The nanobody in this story covers a patch of mixed character on a clan AA aspartic protease from Thermoprotei. Strands carrying arginine, lysine and greasy side chains form the middle of the patch, with a helix and loops bearing glutamates around the edges. Every structure and every effect on binding described here comes from computer prediction, with nothing measured at the bench.

The target: MPVRLRIAIRSRLSGKELLVKALVNTGFTSDTPDIAVPVPLAEALGLWPIPREAISVSMETGGGVVEGYVVPQALVVRVVAEDRVSREVVANALINPHIGEVLISDYLAEELGIQILYPRRGIWRFADEQRERRSA

The starting nanobody: EVQLQESGGGLVQAGGSLRLSCAASGRTSSLFSMGWFRQAPGKEREFVAEILLAVGITYYADSVKGRFTISRDNAKNTVYLQMNSLKPEDTAVYYCAAESITVERFEYWGQGTQVTVSS

Predicted structure:
Amino acid sequence: MPVRLRIAIRSRLSGKELLVKALVNTGFTSDTPDIAVPVPLAEALGLWPIPREAISVSMETGGGVVEGYVVPQALVVRVVAEDRVSREVVANALINPHIGEVLISDYLAEELGIQILYPRRGIWRFADEQRERRSA
Amino acid sequence: EVQLQESGGGLVQAGGSLRLSCAASGRTSSLFSMGWFRQAPGKEREFVAEILLAVGITYYADSVKGRFTISRDNAKNTVYLQMNSLKPEDTAVYYCAAESITVERFEYWGQGTQVTVSS
Repeated sequence: MPVRLRIAIRSRLSGKELLVKALVNTGFTSDTPDIAVPVPLAEALGLWPIPREAISVSMETGGGVVEGYVVPQALVVRVVAEDRVSREVVANALINPHIGEVLISDYLAEELGIQILYPRRGIWRFADEQRERRSA
Repeated sequence: EVQLQESGGGLVQAGGSLRLSCAASGRTSSLFSMGWFRQAPGKEREFVAEILLAVGITYYADSVKGRFTISRDNAKNTVYLQMNSLKPEDTAVYYCAAESITVERFEYWGQGTQVTVSS
């Protein structure tokens, strides 16, 4: 069972904020804090239709190469647990019309202070705590 | 307080379809998500499907992907589970459940509705 986290996402462009569950995807690697969002979430955050700041990118899928968009530094992300929240991290929004859920990169997870302890069991923790937590 | 009311359960032959409904009432503005769990006799309750109420993002157990579809009507505070290509192993009591913004667990539960899939 993969690790999913409750996160709050706030758009720096529109000021809109939403709470979602995001998959921590270790196959989503980057050297920057990136978060992939499906189109319905981008619409709710005011990032769809794409803003002028968006950069077109090619994304490889199992069925070929498709178009996506990056809006640099567009989102402020924090993890929201029952008893605390993480630090906020400014992240690049990768708007992907071919995903059904929010994905956070390994870089963003580390910046949020998240450690995956048992990925198959869905067990994680905040890096500054001993308390183990279950996937949302 | 939130109350959940399921409907739509029944007896159906394998390969058939059913649609479950769950209406939420009370302080529904505090809800983060609604979903469905099921419990067969002698087994633990298991997750089936969930939908995030603000954005409509959905999640499914592997055992039901491609056969079941969860949807919502926020104006009616109702979620639906369309169950297609039903199998005998889908036989269970199906529970509607809701998770609030403030509590990281499914806090509210319906009474359950029986789904029986005959071979």

Residues are numbered straight along each chain, with no antibody numbering scheme. At the outset, the binder's F32 in CDR1 lies across target residues R6, L19, V20 and K21. CDR2 meets the target's R4, L18, V20, K21 and E101, while CDR3 gathers around its R6 and reaches K21 and E82. Each mutant is compared with the parent sequence, meaning the best design up to that point.

What happens with T58S/V103S, a swap in CDR2 paired with one in CDR3? The mutant is predicted to improve binding and becomes the parent sequence. Position 58 makes no lasting contact before or after, and position 103 hydrogen-bonds to target R6 through its backbone either way. The binder's E104 now rests against target A81, so the smaller serine may let CDR3 settle differently, though this pair alone cannot assign the credit.

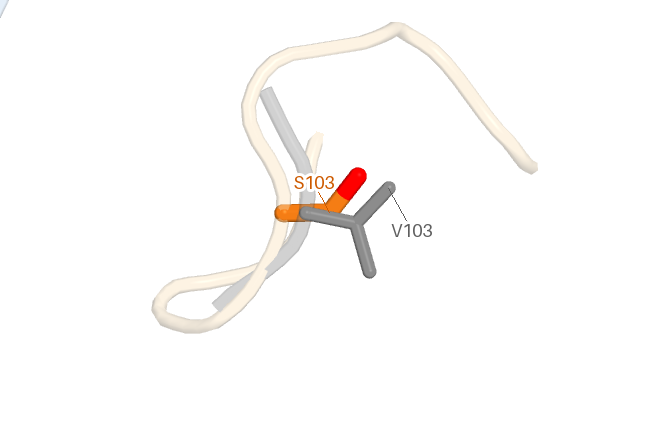
V103S, with no target residue near enough to draw; close-ups show the old side chain in gray, the new one in orange and target residues in blue. Only one of the repeated predictions is pictured each time, with dashes for its possible hydrogen bonds; only those that persist from model to model count as bonds in the text.

How does I101K/E104D, both in CDR3, fare? It is expected to be a stronger binder, and both swaps are carried forward. K101 keeps the backbone hydrogen bond that isoleucine made to target R6. The shorter D104 gives up target A81 but still hydrogen-bonds to the backbone of target E82, whose negative charge remains close. The binder's E99 also nestles against target R6. These small shifts single out neither swap.

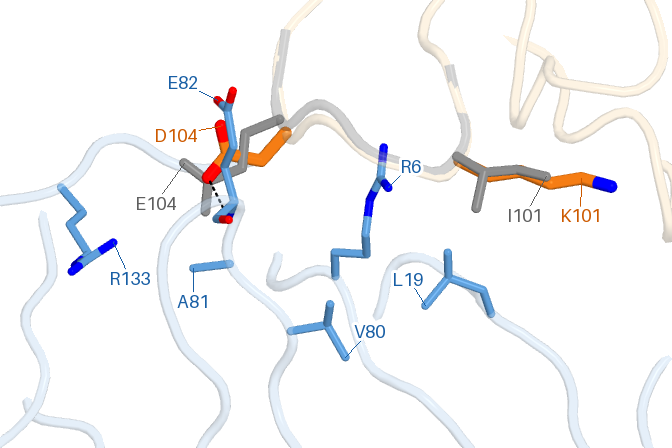
I101K and E104D, with target residues including R6, L19, A81 and E82.

What about tryptophans in CDR1 and CDR2, F32W/Y59W? This is predicted to impair binding severely, and no reliable bound arrangement emerges. In the parent sequence, F32 covers the middle of the patch, while Y59 lies against target R4, K21 and E101 and hydrogen-bonds to the K21 backbone. The larger rings may not fit, and tryptophan lacks tyrosine's hydroxyl, but either swap could be responsible.

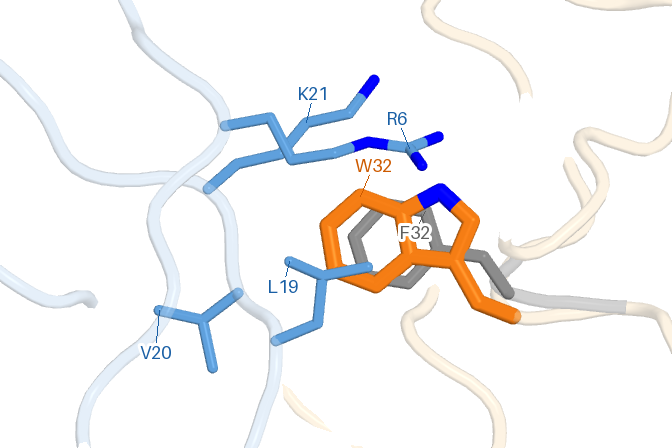
F32W laid onto the parent sequence's pose, beside target R6, L19, V20 and K21.

Where does S103N/D104E take CDR3? Toward weaker predicted binding, so the parent sequence stays. N103 retains the backbone bond to target R6. The restored E104 touches target A81 again and still bonds to the E82 backbone, now without the close approach of negative charges. Nothing here obviously accounts for the decline.

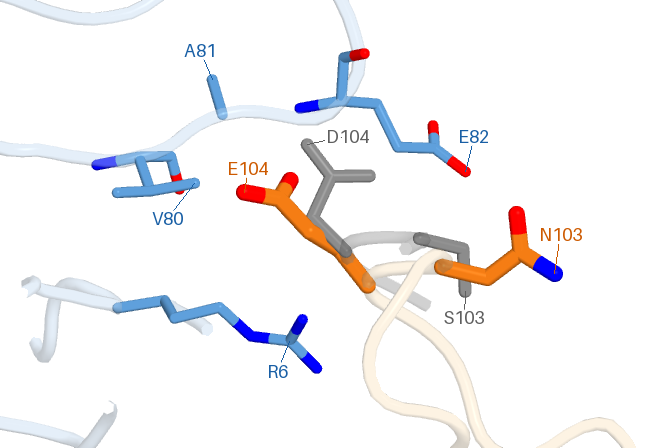
S103N and D104E, with target R6, V80, A81 and E82.

And S58T/E99R, which restores a threonine in CDR2 and reverses a charge in CDR3? The mutant is expected to be a far weaker binder, with no dependable placement on the target. S58 had no regular partner, whereas E99 formed salt bridges with target R6 and K21. An arginine there would face positive charges with one of its own, making it the likelier cause.

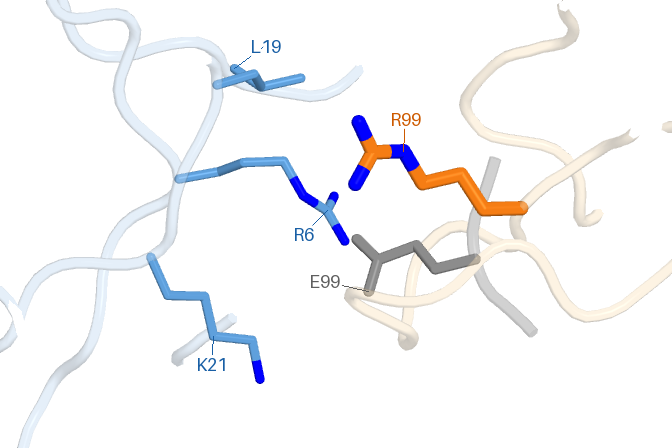
E99R, with target R6, L19 and K21.

What does S58T do alone? Predicted binding is essentially unchanged, and serine stays. The threonine only grazes target G100. This indifference points to E99R as the source of the previous loss, and suggests that V103S supplied the gain in the first mutant.

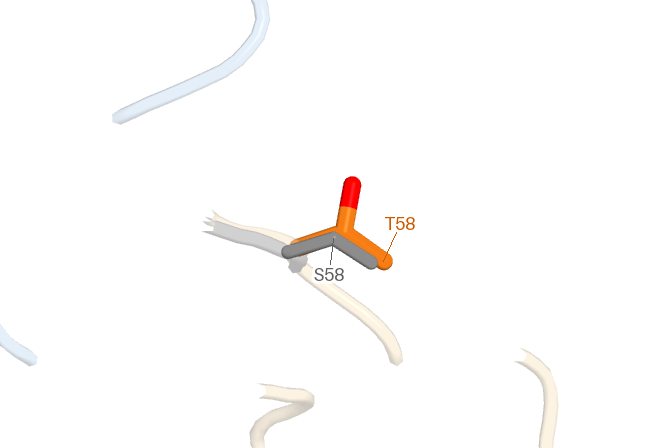
S58T, with no target residue close enough to be drawn.

How does the CDR2 pair E50D/V55F compare? It is predicted to impair binding. E50 lay along target K21 in a salt bridge; the shorter D50 bridges to both K21 and R4 but no longer lies snugly against the lysine. V55 only brushed the target's L18 and helix, whereas F55 presses on L18, V20, L41 and A44. Elsewhere, the binder's F47 meets target M1 and R4, its L52 meets K21, and its I57 leaves target E101. The added contacts may come at the price of a shifted fit, with neither swap isolated.

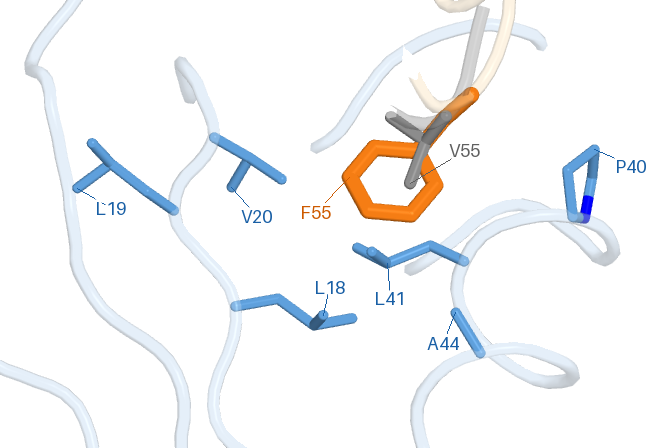
V55F among target L18, L19, V20, P40, L41 and A44.

What if the same valine changes by itself, as V55Q? A weaker binder is expected. Glutamine merely skims target L18, L19, V20 and L41. The binder's F47 picks up target M1, while E99 loses its close fit against target R6. A longer, polar side chain probably has little to offer this greasy corner.

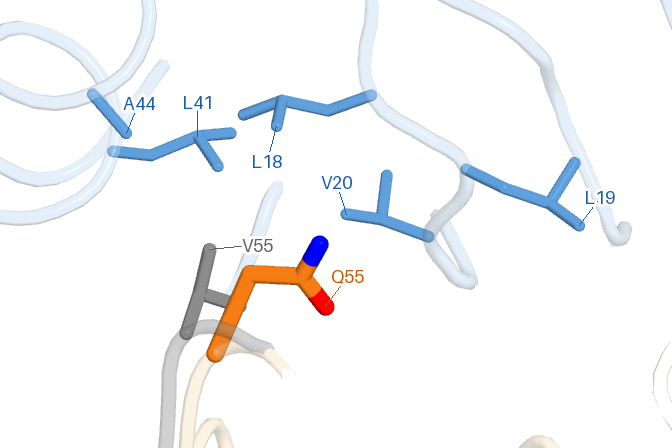
V55Q, with target L18, L19, V20, L41 and A44.

What comes of Y59A/S103D, in CDR2 and CDR3? Predicted binding falls sharply, and the complex can no longer be modelled with confidence. Alanine removes the ring that met target R4, K21 and E101, along with the side chain's ability to bond to the K21 backbone. Aspartate adds a negative charge beside the binder's D104, in the stretch that approaches target E82. Either could hurt.

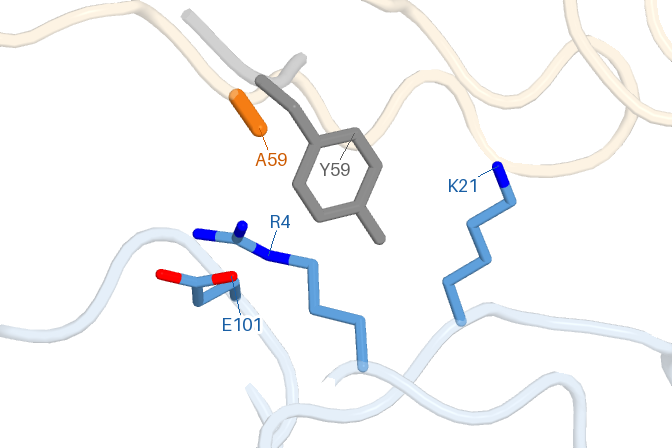
Y59A, with target R4, K21 and E101.

How do tyrosines in CDR3, S100Y/F106Y, work out? They are predicted to impair binding greatly. Y100 keeps serine's backbone bond to target R6, and Y106 stays at the fringe of target K21, as phenylalanine did. The binder's E50 does lose its snug contact with K21, but that is too small a change to explain the drop.

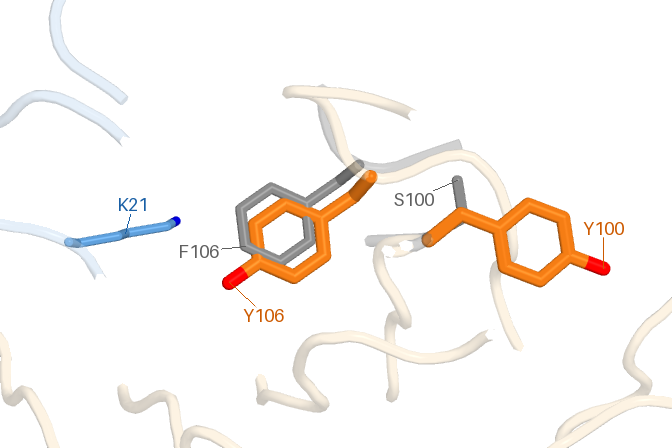
S100Y and F106Y, with target K21.

What is the effect of L52S in CDR2? The mutant is expected to be a weaker binder. Leucine leaned on target V20, while serine makes no persistent contact, and a new touch between the binder's D104 and target A81 does not compensate. Serine is probably too short to reach the strand.

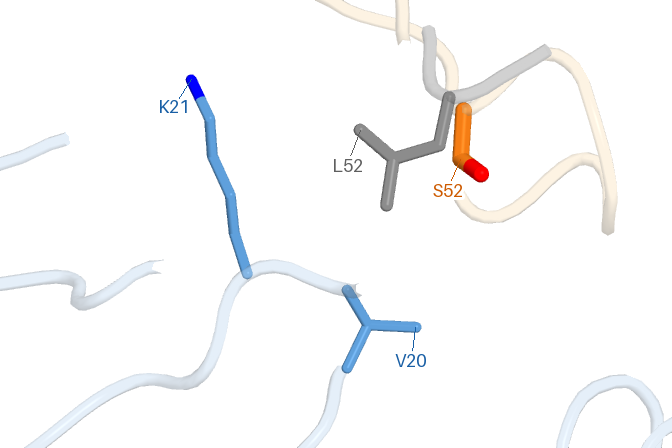
L52S, with target V20 and K21.

And L52E at the same position? This swap is predicted to improve binding, and the mutant becomes the parent sequence. Glutamate keeps the contact with target V20, extends along K21 and hydrogen-bonds to that lysine's backbone. The binder's V55 settles against target P40 and L41, although E50 is left with just its salt bridge to K21. Glutamate seems to combine the reach serine lacked with a polar tip leucine could not offer.

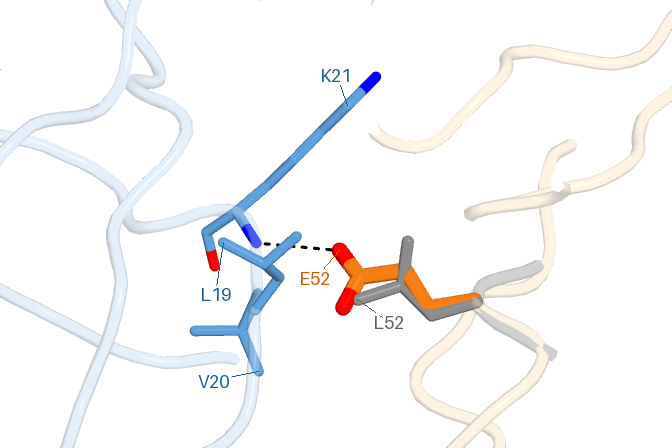
L52E, with target L19, V20 and K21.

What does an added hydroxyl in CDR1, F32Y, bring? A much weaker binder is expected. Tyrosine covers the same target residues as phenylalanine and even adds a hydrogen bond to the K21 backbone. However, the binder's E52 no longer lies against target K21, and its K101 loses a contact with target L19. The hydroxyl may crowd a spot that E52 already uses.

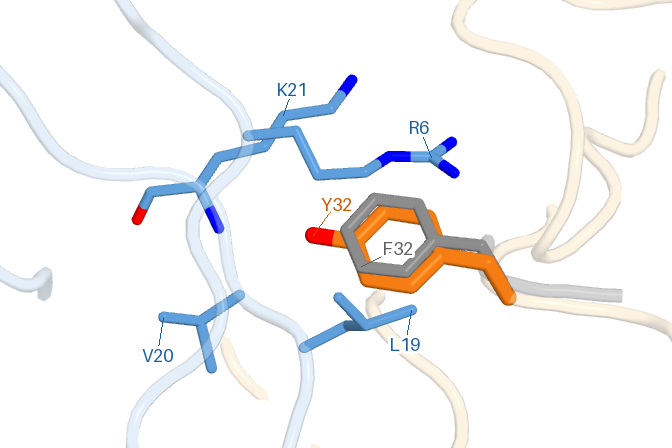
F32Y, with target R6, L19, V20 and K21.

How about S103R in CDR3? It leaves predicted binding about where it was, and serine is kept. Arginine preserves the backbone bond to target R6 and rests against target E82, though without forming a salt bridge. There is evidently room for a long, flexible side chain, but no apparent reward.

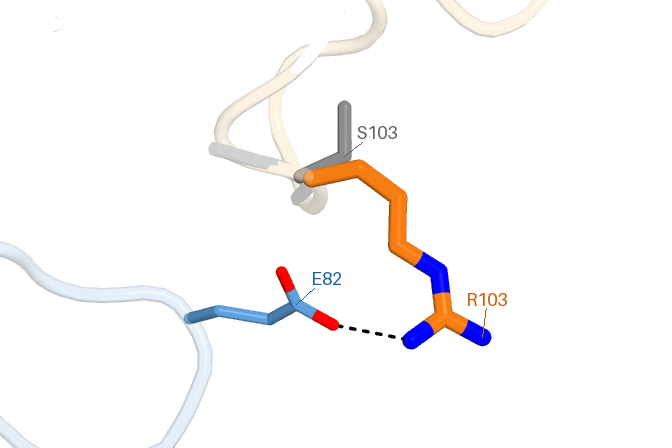
S103R beside target E82.

What follows from V55L, which adds a single carbon to CDR2? It is predicted to impair binding badly. Valine sat against P40 and L41 of the target's helix; leucine trades P40 for A44. That modest shift hardly explains so large a loss, but together with the glutamine and phenylalanine mutants it suggests that this site prefers a compact side chain.

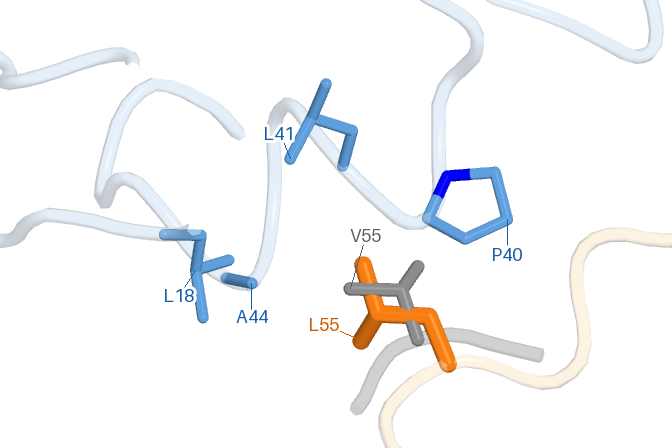
V55L, with target L18, P40, L41 and A44.

What if CDR1 gives up its ring through F32L? The mutant is expected to bind about as well as the parent sequence, which stays in place. Of phenylalanine's partners on the target, leucine keeps only L19, while the binder's D104 gains a salt bridge with target R6. That bridge may offset the lost coverage. Either way, an aromatic ring appears dispensable here.

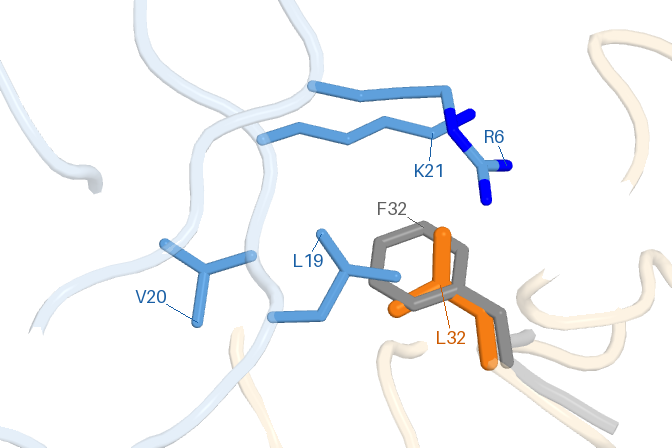
F32L, with target R6, L19, V20 and K21.

How does E50K in CDR2 turn out? Binding is predicted to be far weaker, and no convincing complex forms. Glutamate made a salt bridge with target K21, so the swap probably replaces attraction with repulsion between lysines. It echoes the E99R mutant, and here no second swap clouds the reading.

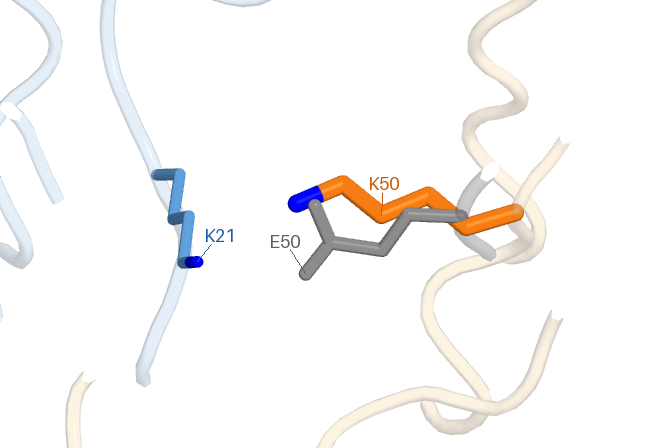
E50K beside target K21.

What does F32I/S103Y do across CDR1 and CDR3? It is expected to be a much weaker binder. I32 makes only glancing contact with target R6 and L19, and Y103 lies against target L19 and V80 without serine's backbone bond to R6. The binder's S100 also loses its bond to R6, E99 loses its salt bridge to K21, and E52 no longer lies along that lysine. The center of the interface seems to loosen, though the swaps cannot be separated.

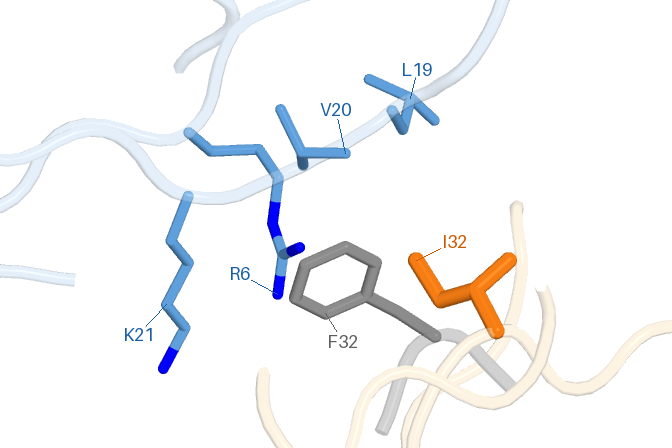
F32I, with target R6, L19, V20 and K21.

The best design overall is therefore the L52E mutant, which carries L52E/T58S/I101K/V103S/E104D relative to the start. It is predicted to bind far more strongly than the starting nanobody, with a confidently modelled interface.

Its sequence: EVQLQESGGGLVQAGGSLRLSCAASGRTSSLFSMGWFRQAPGKEREFVAEIELAVGISYYADSVKGRFTISRDNAKNTVYLQMNSLKPEDTAVYYCAAESKTSDRFEYWGQGTQVTVSS

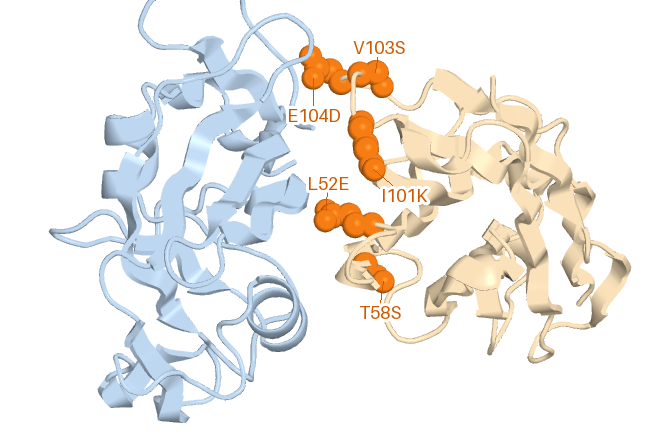
The final complex, with the target in pale blue, the binder in pale orange and side chains that differ from the start as orange spheres.

The predictions favor a binder organized around the target's R6 and K21. Acidic side chains at binder positions 50 and 99 pair with these charges, and a glutamate at 52 reaches past target V20 to bond with the K21 backbone. Y59 bonds to that backbone too and covers target R4 and E101; it is best kept, although it was only changed alongside other swaps. CDR3 holds target R6 through the backbone of positions 100, 101 and 103, with serine, lysine and serine as the favored set and arginine tolerated at 103, while D104 meets the target's E82 loop.

For the nonpolar contacts, the predictions favor phenylalanine or leucine at binder position 32 and a compact valine at 55 against the target's helix, while 58 accepts serine or threonine. They argue against positive charge at 50 or 99, a side chain as short as serine at 52, tyrosine at 32, longer residues at 55 and the paired tyrosines at 100 and 106. On this surface, a new contact appears to help only when the arrangement around the target's R6 and K21 survives it.